Side-chain replacements in a nanobody against a Bacillaceae DUF2524 protein

Target, a DUF2524 domain-containing protein from Bacillaceae, possibly a single domain of it: MATRQSVENCLQQCEEVLRIASDEYTQGAKQEHYNDESYIEAQGLLQTAANEIETLVASGNLQQREQLKLMRNQIQQMQHNMIVLNR

Starting nanobody, numbered sequentially rather than by an antibody scheme: QVQLQESGGGLVQAGGSLRLSCAASGRTRILRMVGWFRQAPGKEREFVTAITLSDGTTNYADSVKGRFTISRDNAKNTAYLQMNSLKPEDTAVYYCAGSYSFLSVAIEAFQYWGQGTQVTVSS

Backbone model:
């Protein structure tokens, strides 16, 4: 095993990442030209989470892979939303 | 915007002990891991240890296992490096580093860096 992280810890961490990003997305949508370093940081956090899901997906059982893939979709949707939002 | 500030470096005799601190400030909720790297004169910066903030999982370079201990106090946003049985080979600038990653201890996974604190171990 390359890491000590479990699939459960990954899913918990990714949920927190989504909450952080959702908060930034909501602020960006309300404030035209919101050019905050925290928005950019949230995008980086999402990308790191996506990368770590990919690391774990190959080693999970069927149920774990399905949970990871569902989380991946949520992260990818938030990444898309944050990219298309005019800042 | 996360800022990392190291403290606790200094000069110590071989066999001695030293405790480093890394205080994080700013948007610390984005940090998933805090670690320590070191750079000796004429060498590349190398991994020493890291701790995952969520569950306290630790990783150590082989050269420091059994001598160094990383810990954290999440309430104070501070990580600690206890260094025991110090050797002249441990002489280096020690850098605190922060990461969005909770899996990788590769140097490329760390986005935030302190300015470094000098540790000098004399014979």
């Amino acid at each position: 095993m390359a890491t000590r992280q479990s699939v459960e810890n990954c899913l918990q961490q990714c949920e927190e990442v989504l909450r952080i990003a959702s908060d930034e997305y909501t602020q960006g949508a309300k404030q035209e030209h919101y050019n905050d370093e925290s928005y950019i940081e949230a995008q980086g956090l999402l990308q790191t989470a996506a990368n770590e899901i990919e690391t774990l997906v190959a080693s999970g059982n069927l149920q774990q892979r399905e949970q990871l893939k569902l989380m991946r979709n949520q992260i990818q949707q938030m990444q898309h939303n944050m990219i298309v939002l005019n800042r | 915007q996360v800022q990392l500030q190291e403290s606790g470096g200094g000069l110590v005799q071989a066999g001695g002990s030293l405790r480093l601190s890394c205080a994080a400030s700013g948007r610390t909720r984005i940090l998933r891991m805090v670690g320590w790297f070191r750079q000796a004169p004429g060498k590349e910066r190398e991994f020493v240890t890291a701790i995952t903030l969520s569950d306290g999982t630790t990783n150590y370079a082989d050269s420091v296992k059994g001598r160094f201990t990383i810990s954290r106090d999440n309430a104070k946003n501070t990580a600690y490096l206890q260094m025991n049985s110090l050797k002249p080979e441990d002489t280096a600038v020690y850098y605190c580093a922060g990461s969005y990653s909770f899996l990788s201890v590769a140097i490329e996974a760390f986005q935030y860096w302190g300015q470094g604190t000098q540790v000098t171990v004399s014979s």

All structures and binding outcomes described here were computed, not measured.

The binder bearing Arg29Lys and Tyr100Phe was predicted to greatly underperform the parent sequence, meaning the best design so far. In CDR1, Arg29 had formed salt bridges with target Glu16 and Asp23 and touched Ile20; in CDR3, Tyr100 had rested on target Gly44, Leu45 and Thr48. The variant had no reliable modelled pose. Losing either arginine's broad charged group or tyrosine's hydroxyl could have been responsible.

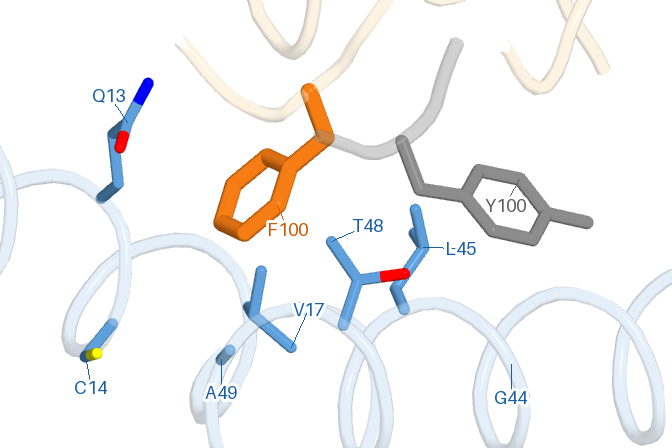
Tyr100Phe near target Gly44, Leu45 and Thr48, with the old side chain gray, the new one orange and target residues blue. Only one of the repeated predictions is pictured each time, with dashes for its possible hydrogen bonds; the text follows the consensus of the predictions, so the two can differ.

With Arg29Met, Phe102Thr and Leu103His, predicted affinity fell sharply. In CDR3, Phe102 had packed against target Cys10, Gln13 and Glu52, and Leu103 against Glu52, Thr55 and Leu56. The variant, which could not be placed with confidence, made both positions more polar and removed the charge at 29, so no single cause could be assigned.

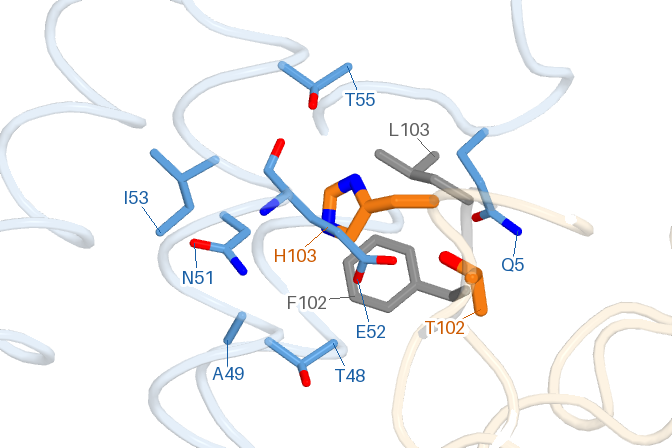
Leu103His and Phe102Thr, overlaid on the parent pose near target Ala49, Glu52 and Thr55.

With Arg27Thr and Thr57Tyr, the modelled association seemed to hold, and the parent was kept. In CDR1, Thr27 exchanged arginine's salt bridges to target Glu24 and Glu41 for a hydrogen bond to Glu41. Binder Arg29 picked up Glu24, perhaps compensating. Neither residue at CDR2 position 57 made a steady contact.

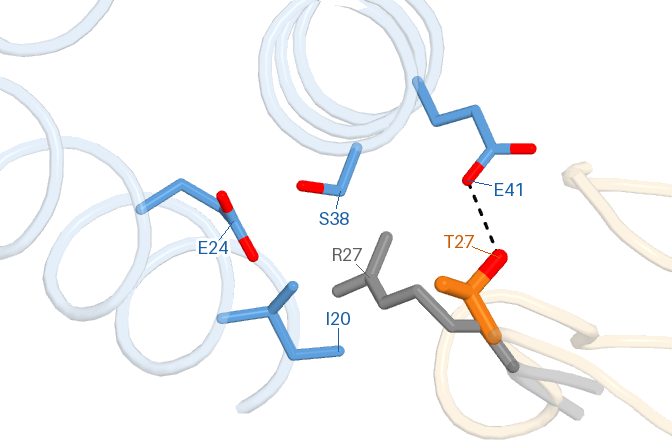
Arg27Thr near target Glu24, Ser38 and Glu41.

Judged against the parent sequence, the Asp55Asn variant's predicted hold was neither firmer nor looser, and it was not adopted. Both side chains at this CDR2 position only grazed target Asn9, which suggested that the charge mattered little in this setting.

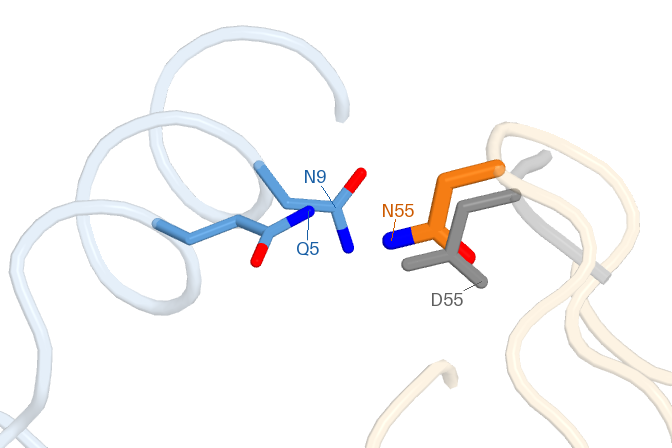
Asp55Asn near target Gln5 and Asn9.

The binder bearing Ser101Arg was predicted to fall far short of the parent sequence. Ser101, in CDR3, had hydrogen-bonded to target Glu52. Although arginine can pair with glutamate, no dependable pose emerged, suggesting too little room for a long side chain.

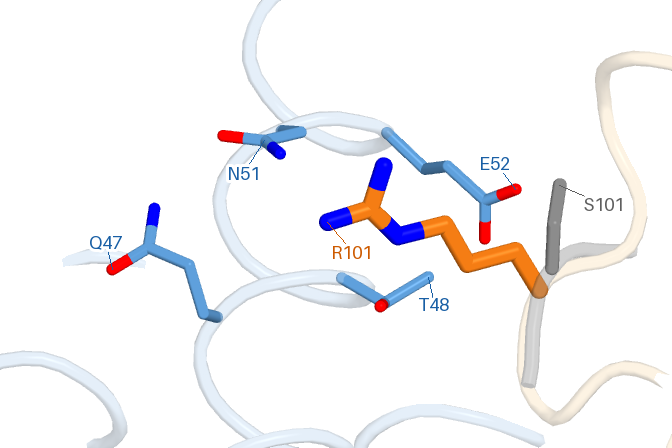
Ser101Arg, overlaid on the parent pose near target Thr48, Asn51 and Glu52.

With Ser54Ile, Asp55Leu and Ala109Ser, computed affinity fell. In CDR2, Ser54 had hydrogen-bonded to target Asn9 and Gln13, while Ala109 in CDR3 had no steady contact. The variant's placement was uncertain. Two adjacent hydrophobic side chains may have suited these target amides poorly, but the replacements were not separated.

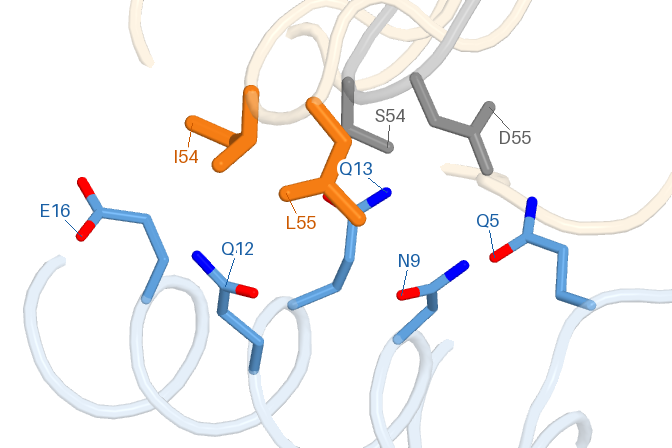
Ser54Ile and Asp55Leu near target Asn9, Gln12 and Gln13.

With Leu103His alone, the predicted association seemed to deteriorate severely, leaving no trustworthy pose. A polar ring was probably a poor substitute for leucine against target Leu56 and Thr55. This replacement could by itself have accounted for the loss in the earlier variant that contained it.

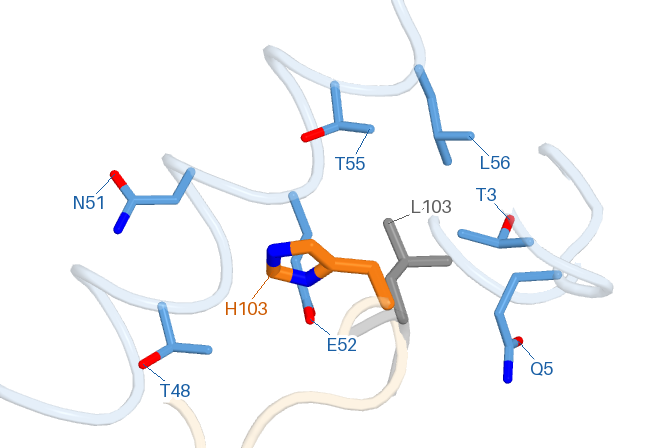
Leu103His, overlaid on the parent pose near target Glu52, Thr55 and Leu56.

Relative to the parent sequence, the modelled hold of the Ser101Asn and Ser104Tyr variant was much looser. Both CDR3 serines had lain beside target Glu52, the first hydrogen-bonding to it and the second making only marginal contact. No secure pose was found, possibly because enlarging one or both crowded the loop against the helix.

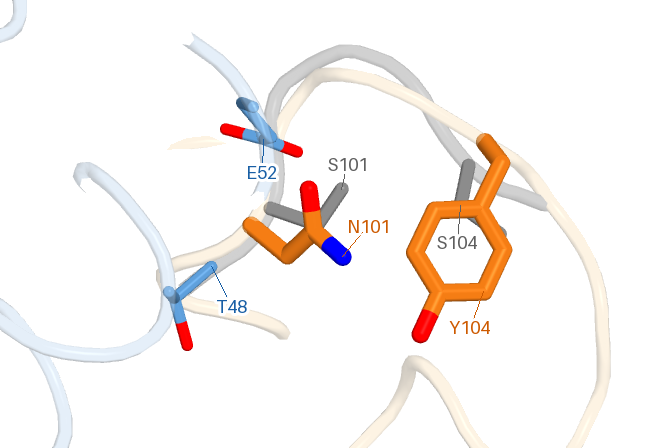
Ser101Asn and Ser104Tyr, overlaid on the parent pose near target Thr48 and Glu52.

The binder bearing Ser54Leu and Ser101Gly was predicted to outperform the parent sequence and took its place. Leu54 gave up serine's hydrogen bonds but packed against target Gln12 and Gln13, and binder Asp55 gained a hydrogen bond to Asn9. Gly101 lost the bond to target Glu52 and only brushed it and Thr48. Added packing or a more accommodating CDR3 may have outweighed the lost bonds; neither replacement was tested alone.

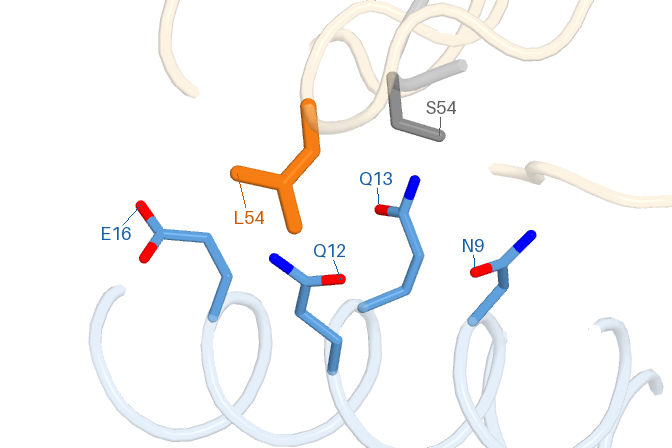
Ser54Leu near target Asn9, Gln12 and Gln13.

With Arg32Gln, Leu54Ser and Gly101Ser, predicted affinity dropped steeply, and the pose became unreliable. In the parent, CDR1 residue Arg32 had leaned on target Leu45. The two reversions restored the starting sequence except at position 32. Since that sequence had a defined pose, the comparison suggested that glutamine could not supply arginine's reach or charge.

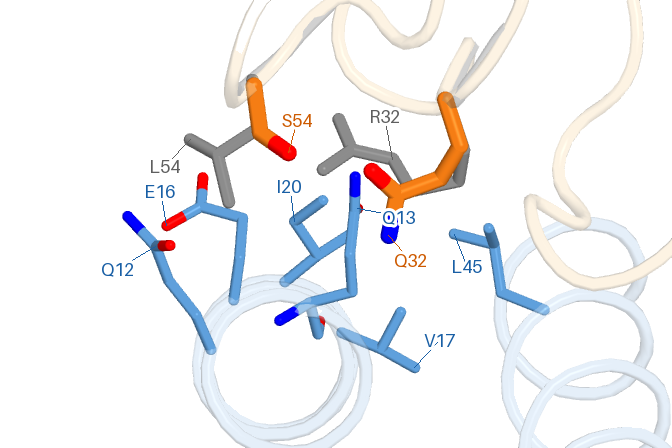
Arg32Gln and Leu54Ser, overlaid on the parent pose near target Gln12, Gln13 and Leu45.

With Asp55Gly and Leu103Phe, the computed association seemed to deteriorate greatly. Glycine removed the side chain that had bonded to target Asn9, and phenylalanine put a rigid ring where leucine had fitted against target Glu52 and Leu56. Either could explain why the variant lacked a convincing pose.

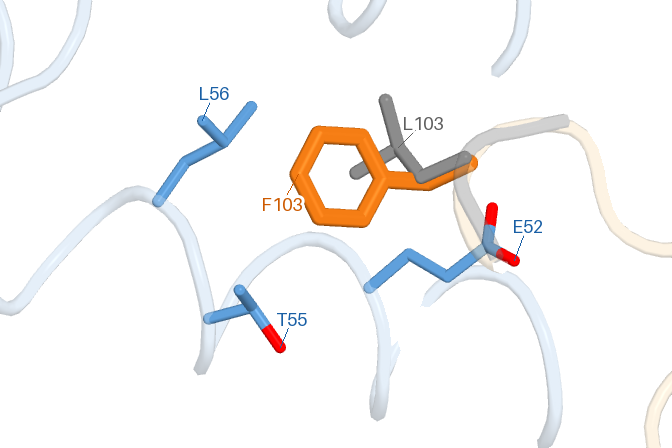
Leu103Phe near target Glu52, Thr55 and Leu56.

Judged against the parent sequence, the predicted hold of the Leu54Arg and Tyr100Arg variant was looser. Arg54 still packed on target Gln12 and Gln13, and Arg100 on Gly44, Leu45 and Thr48, but position 100 no longer touched Glu41. Binder Tyr112 in CDR3 lost its hydrogen bond to Glu41, Arg32 left Leu45, and Arg29 switched from Asp23 to Glu24. A flexible, charged chain may have covered this patch less well than a ring, although Arg54 could also have contributed.

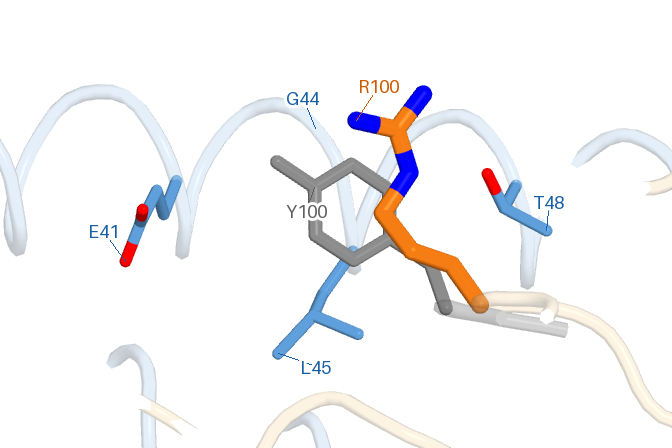
Tyr100Arg near target Glu41, Gly44, Leu45 and Thr48.

The binder bearing Leu54Phe and Phe102Asn was predicted to perform far below the parent sequence. Its binding position was unresolved. Small, polar asparagine probably could not fill the space that Phe102 had occupied among target Cys10, Gln13 and Glu52, though added bulk at position 54 remained another possible cause.

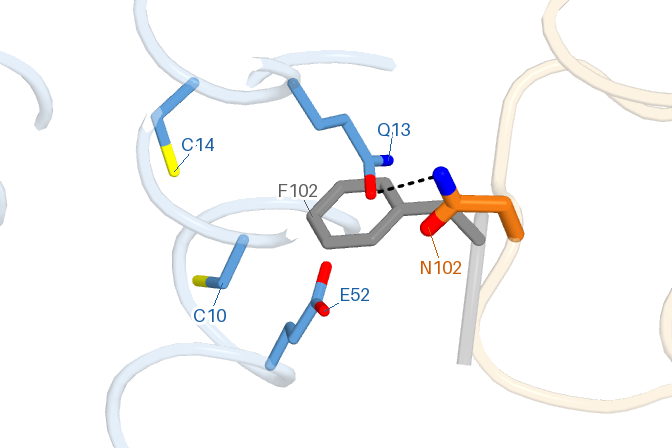
Phe102Asn near target Cys10, Gln13, Cys14 and Glu52.

With Tyr100Trp, predicted affinity rose, and this variant became the parent sequence. Tryptophan touched the same target residues as tyrosine: Glu41, Gly44, Leu45 and Thr48. Its larger ring system probably covered more of the shallow surface that Gly44, lacking a side chain, left on the helix.

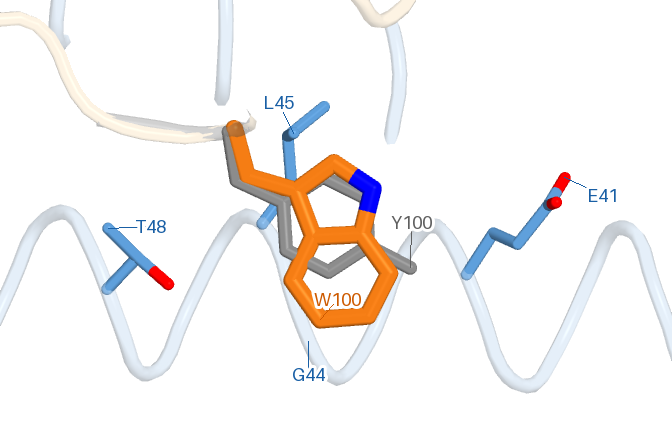
Tyr100Trp near target Glu41, Gly44, Leu45 and Thr48.

With Arg32Gln, Leu54Thr and Trp100Tyr, the modelled association seemed to weaken drastically. The variant undid the tryptophan gain, shortened the side chain against target Gln12 and Gln13, and replaced Arg32, which in this parent hydrogen-bonded to Gln13. Tyr100 had supported a defined pose before, so the absence of one here pointed to position 32 or 54.

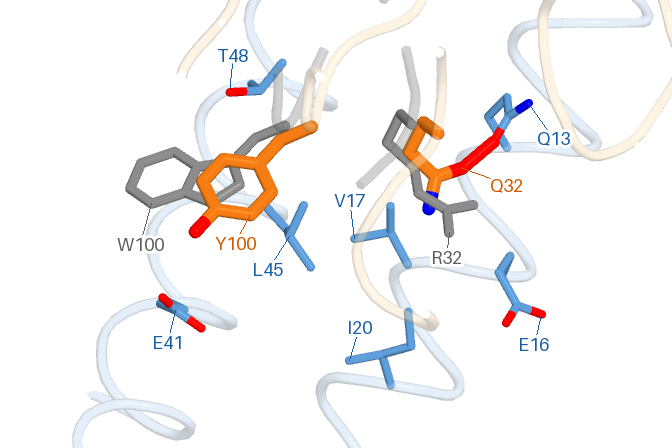
Trp100Tyr and Arg32Gln near target Gln13, Glu41, Leu45 and Thr48.

Compared with the parent sequence, the Leu103Met variant's predicted hold was about equally firm, so the parent was retained. Methionine preserved the backbone hydrogen bond to target Glu52 and the packing on Glu52 and Leu56. A flexible hydrophobic chain apparently fitted where the histidine ring had not.

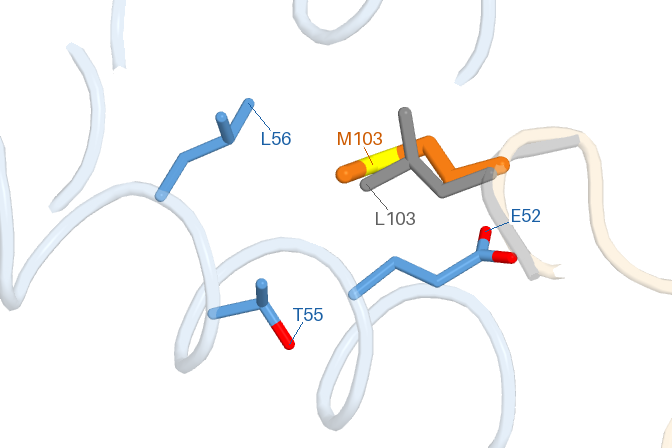
Leu103Met near target Glu52, Thr55 and Leu56.

The binder bearing Arg32Glu and Gly101Asn was predicted to underperform the parent sequence by a wide margin, with no credible pose. Glutamate reversed the charge of the residue that had bonded to target Gln13 and may have been repelled by the acidic face. Asparagine added bulk beside target Thr48 and Glu52, and the two effects could not be distinguished.

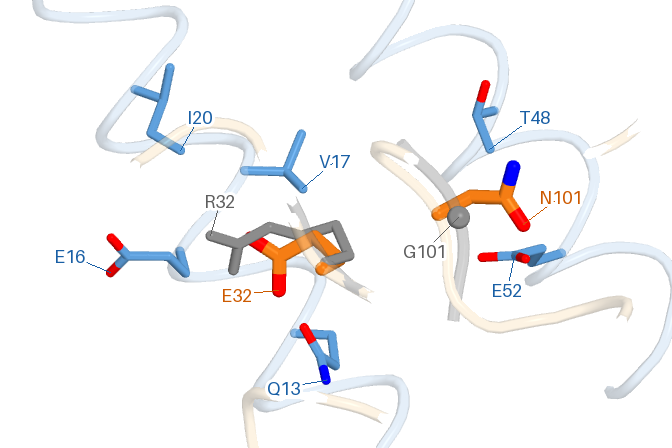
Arg32Glu and Gly101Asn, overlaid on the parent pose near target Gln13, Glu16, Thr48 and Glu52.

With Gly101Arg, Leu103Pro and Tyr112Leu, computed affinity fell heavily, and no pose could be trusted. Arginine at 101 had already been unfavorable alone. Proline lacks the backbone NH that probably bonded to target Glu52, and leucine could not reproduce the hydrogen bond from Tyr112 to target Glu41. Any of these might have sufficed.

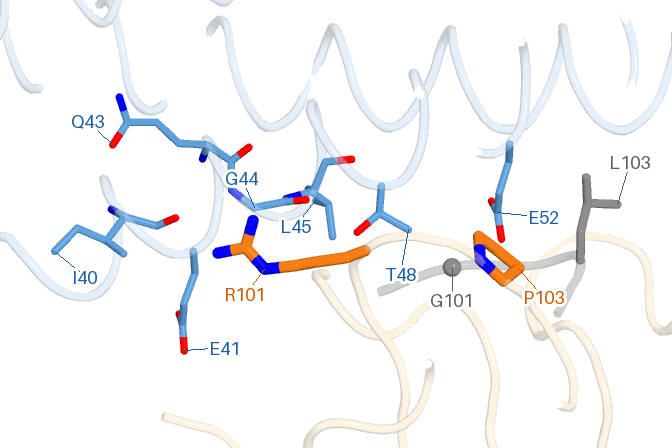
Leu103Pro and Gly101Arg, overlaid on the parent pose near target Thr48 and Glu52.

With Leu31Ile, Asp55Asn and Leu103Met, the predicted association seemed to improve, and all three were carried forward. Asn55 hydrogen-bonded to target Asn9, Gln12 and Gln13, whereas aspartate had reached only Asn9. Met103 kept leucine's contacts, neither residue at CDR1 position 31 steadily touched the target, and binder Gln1 lost packing on target Glu37 and a backbone bond to Glu41. An amide that both donates and accepts hydrogen bonds offered a plausible explanation. However, Asp55Asn and Leu103Met had each been neutral in earlier parents and Leu31Ile was never isolated, so the gain belonged to the combination.

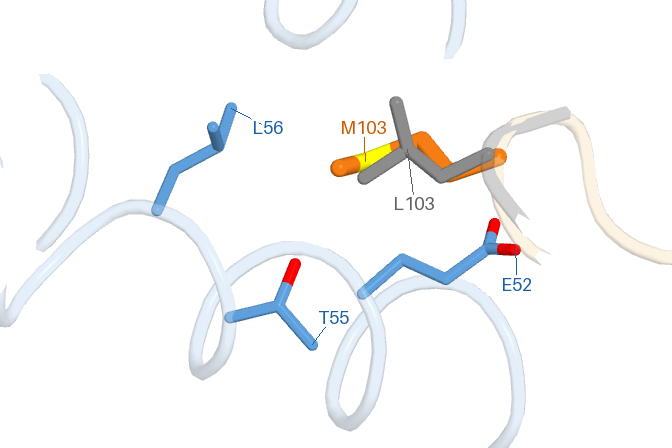
Leu103Met near target Glu52, Thr55 and Leu56.

This variant was the best overall, with a confidently modelled interface and predicted binding far better than at the start. It carried Leu31Ile, Ser54Leu, Asp55Asn, Tyr100Trp, Ser101Gly and Leu103Met.

Final sequence: QVQLQESGGGLVQAGGSLRLSCAASGRTRIIRMVGWFRQAPGKEREFVTAITLLNGTTNYADSVKGRFTISRDNAKNTAYLQMNSLKPEDTAVYYCAGSWGFMSVAIEAFQYWGQGTQVTVSS

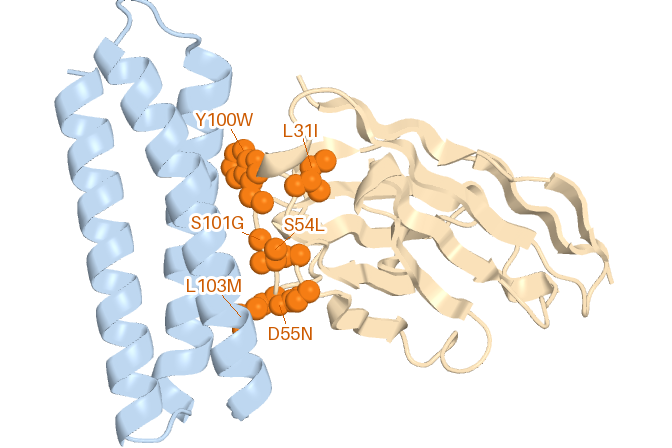
The final complex, with the target pale blue, the binder pale orange and side chains that differ from the start as orange spheres.

Overall, the predictions favored a binder whose CDR3 laid hydrophobic side chains against the target helices. Position 100 did best with tryptophan over target Gly44, Leu45 and Thr48. Phe102 sat among target Cys10, Gln13, Ala49 and Glu52, and position 103 accepted leucine or methionine against Leu56. The backbone of binder residues 102 to 104 hydrogen-bonded to target Glu52, and only glycine or serine appeared compatible with position 101.

Around this core, the favored design placed Leu54 and Asn55 against the target's Asn9, Gln12 and Gln13 amides, with Ile30 and Arg32 on target Leu45 and Tyr112 bonded to Glu41. Arg27 and Arg29 paired with the target's acidic residues, although Arg27 appeared replaceable. The clearest changes to avoid were arginine at 101, histidine at 103 and glutamine at 32. Replacing Arg29, putting small polar residues at 102, or using phenylalanine or proline at 103 was also disfavored, but only in variants that carried other replacements.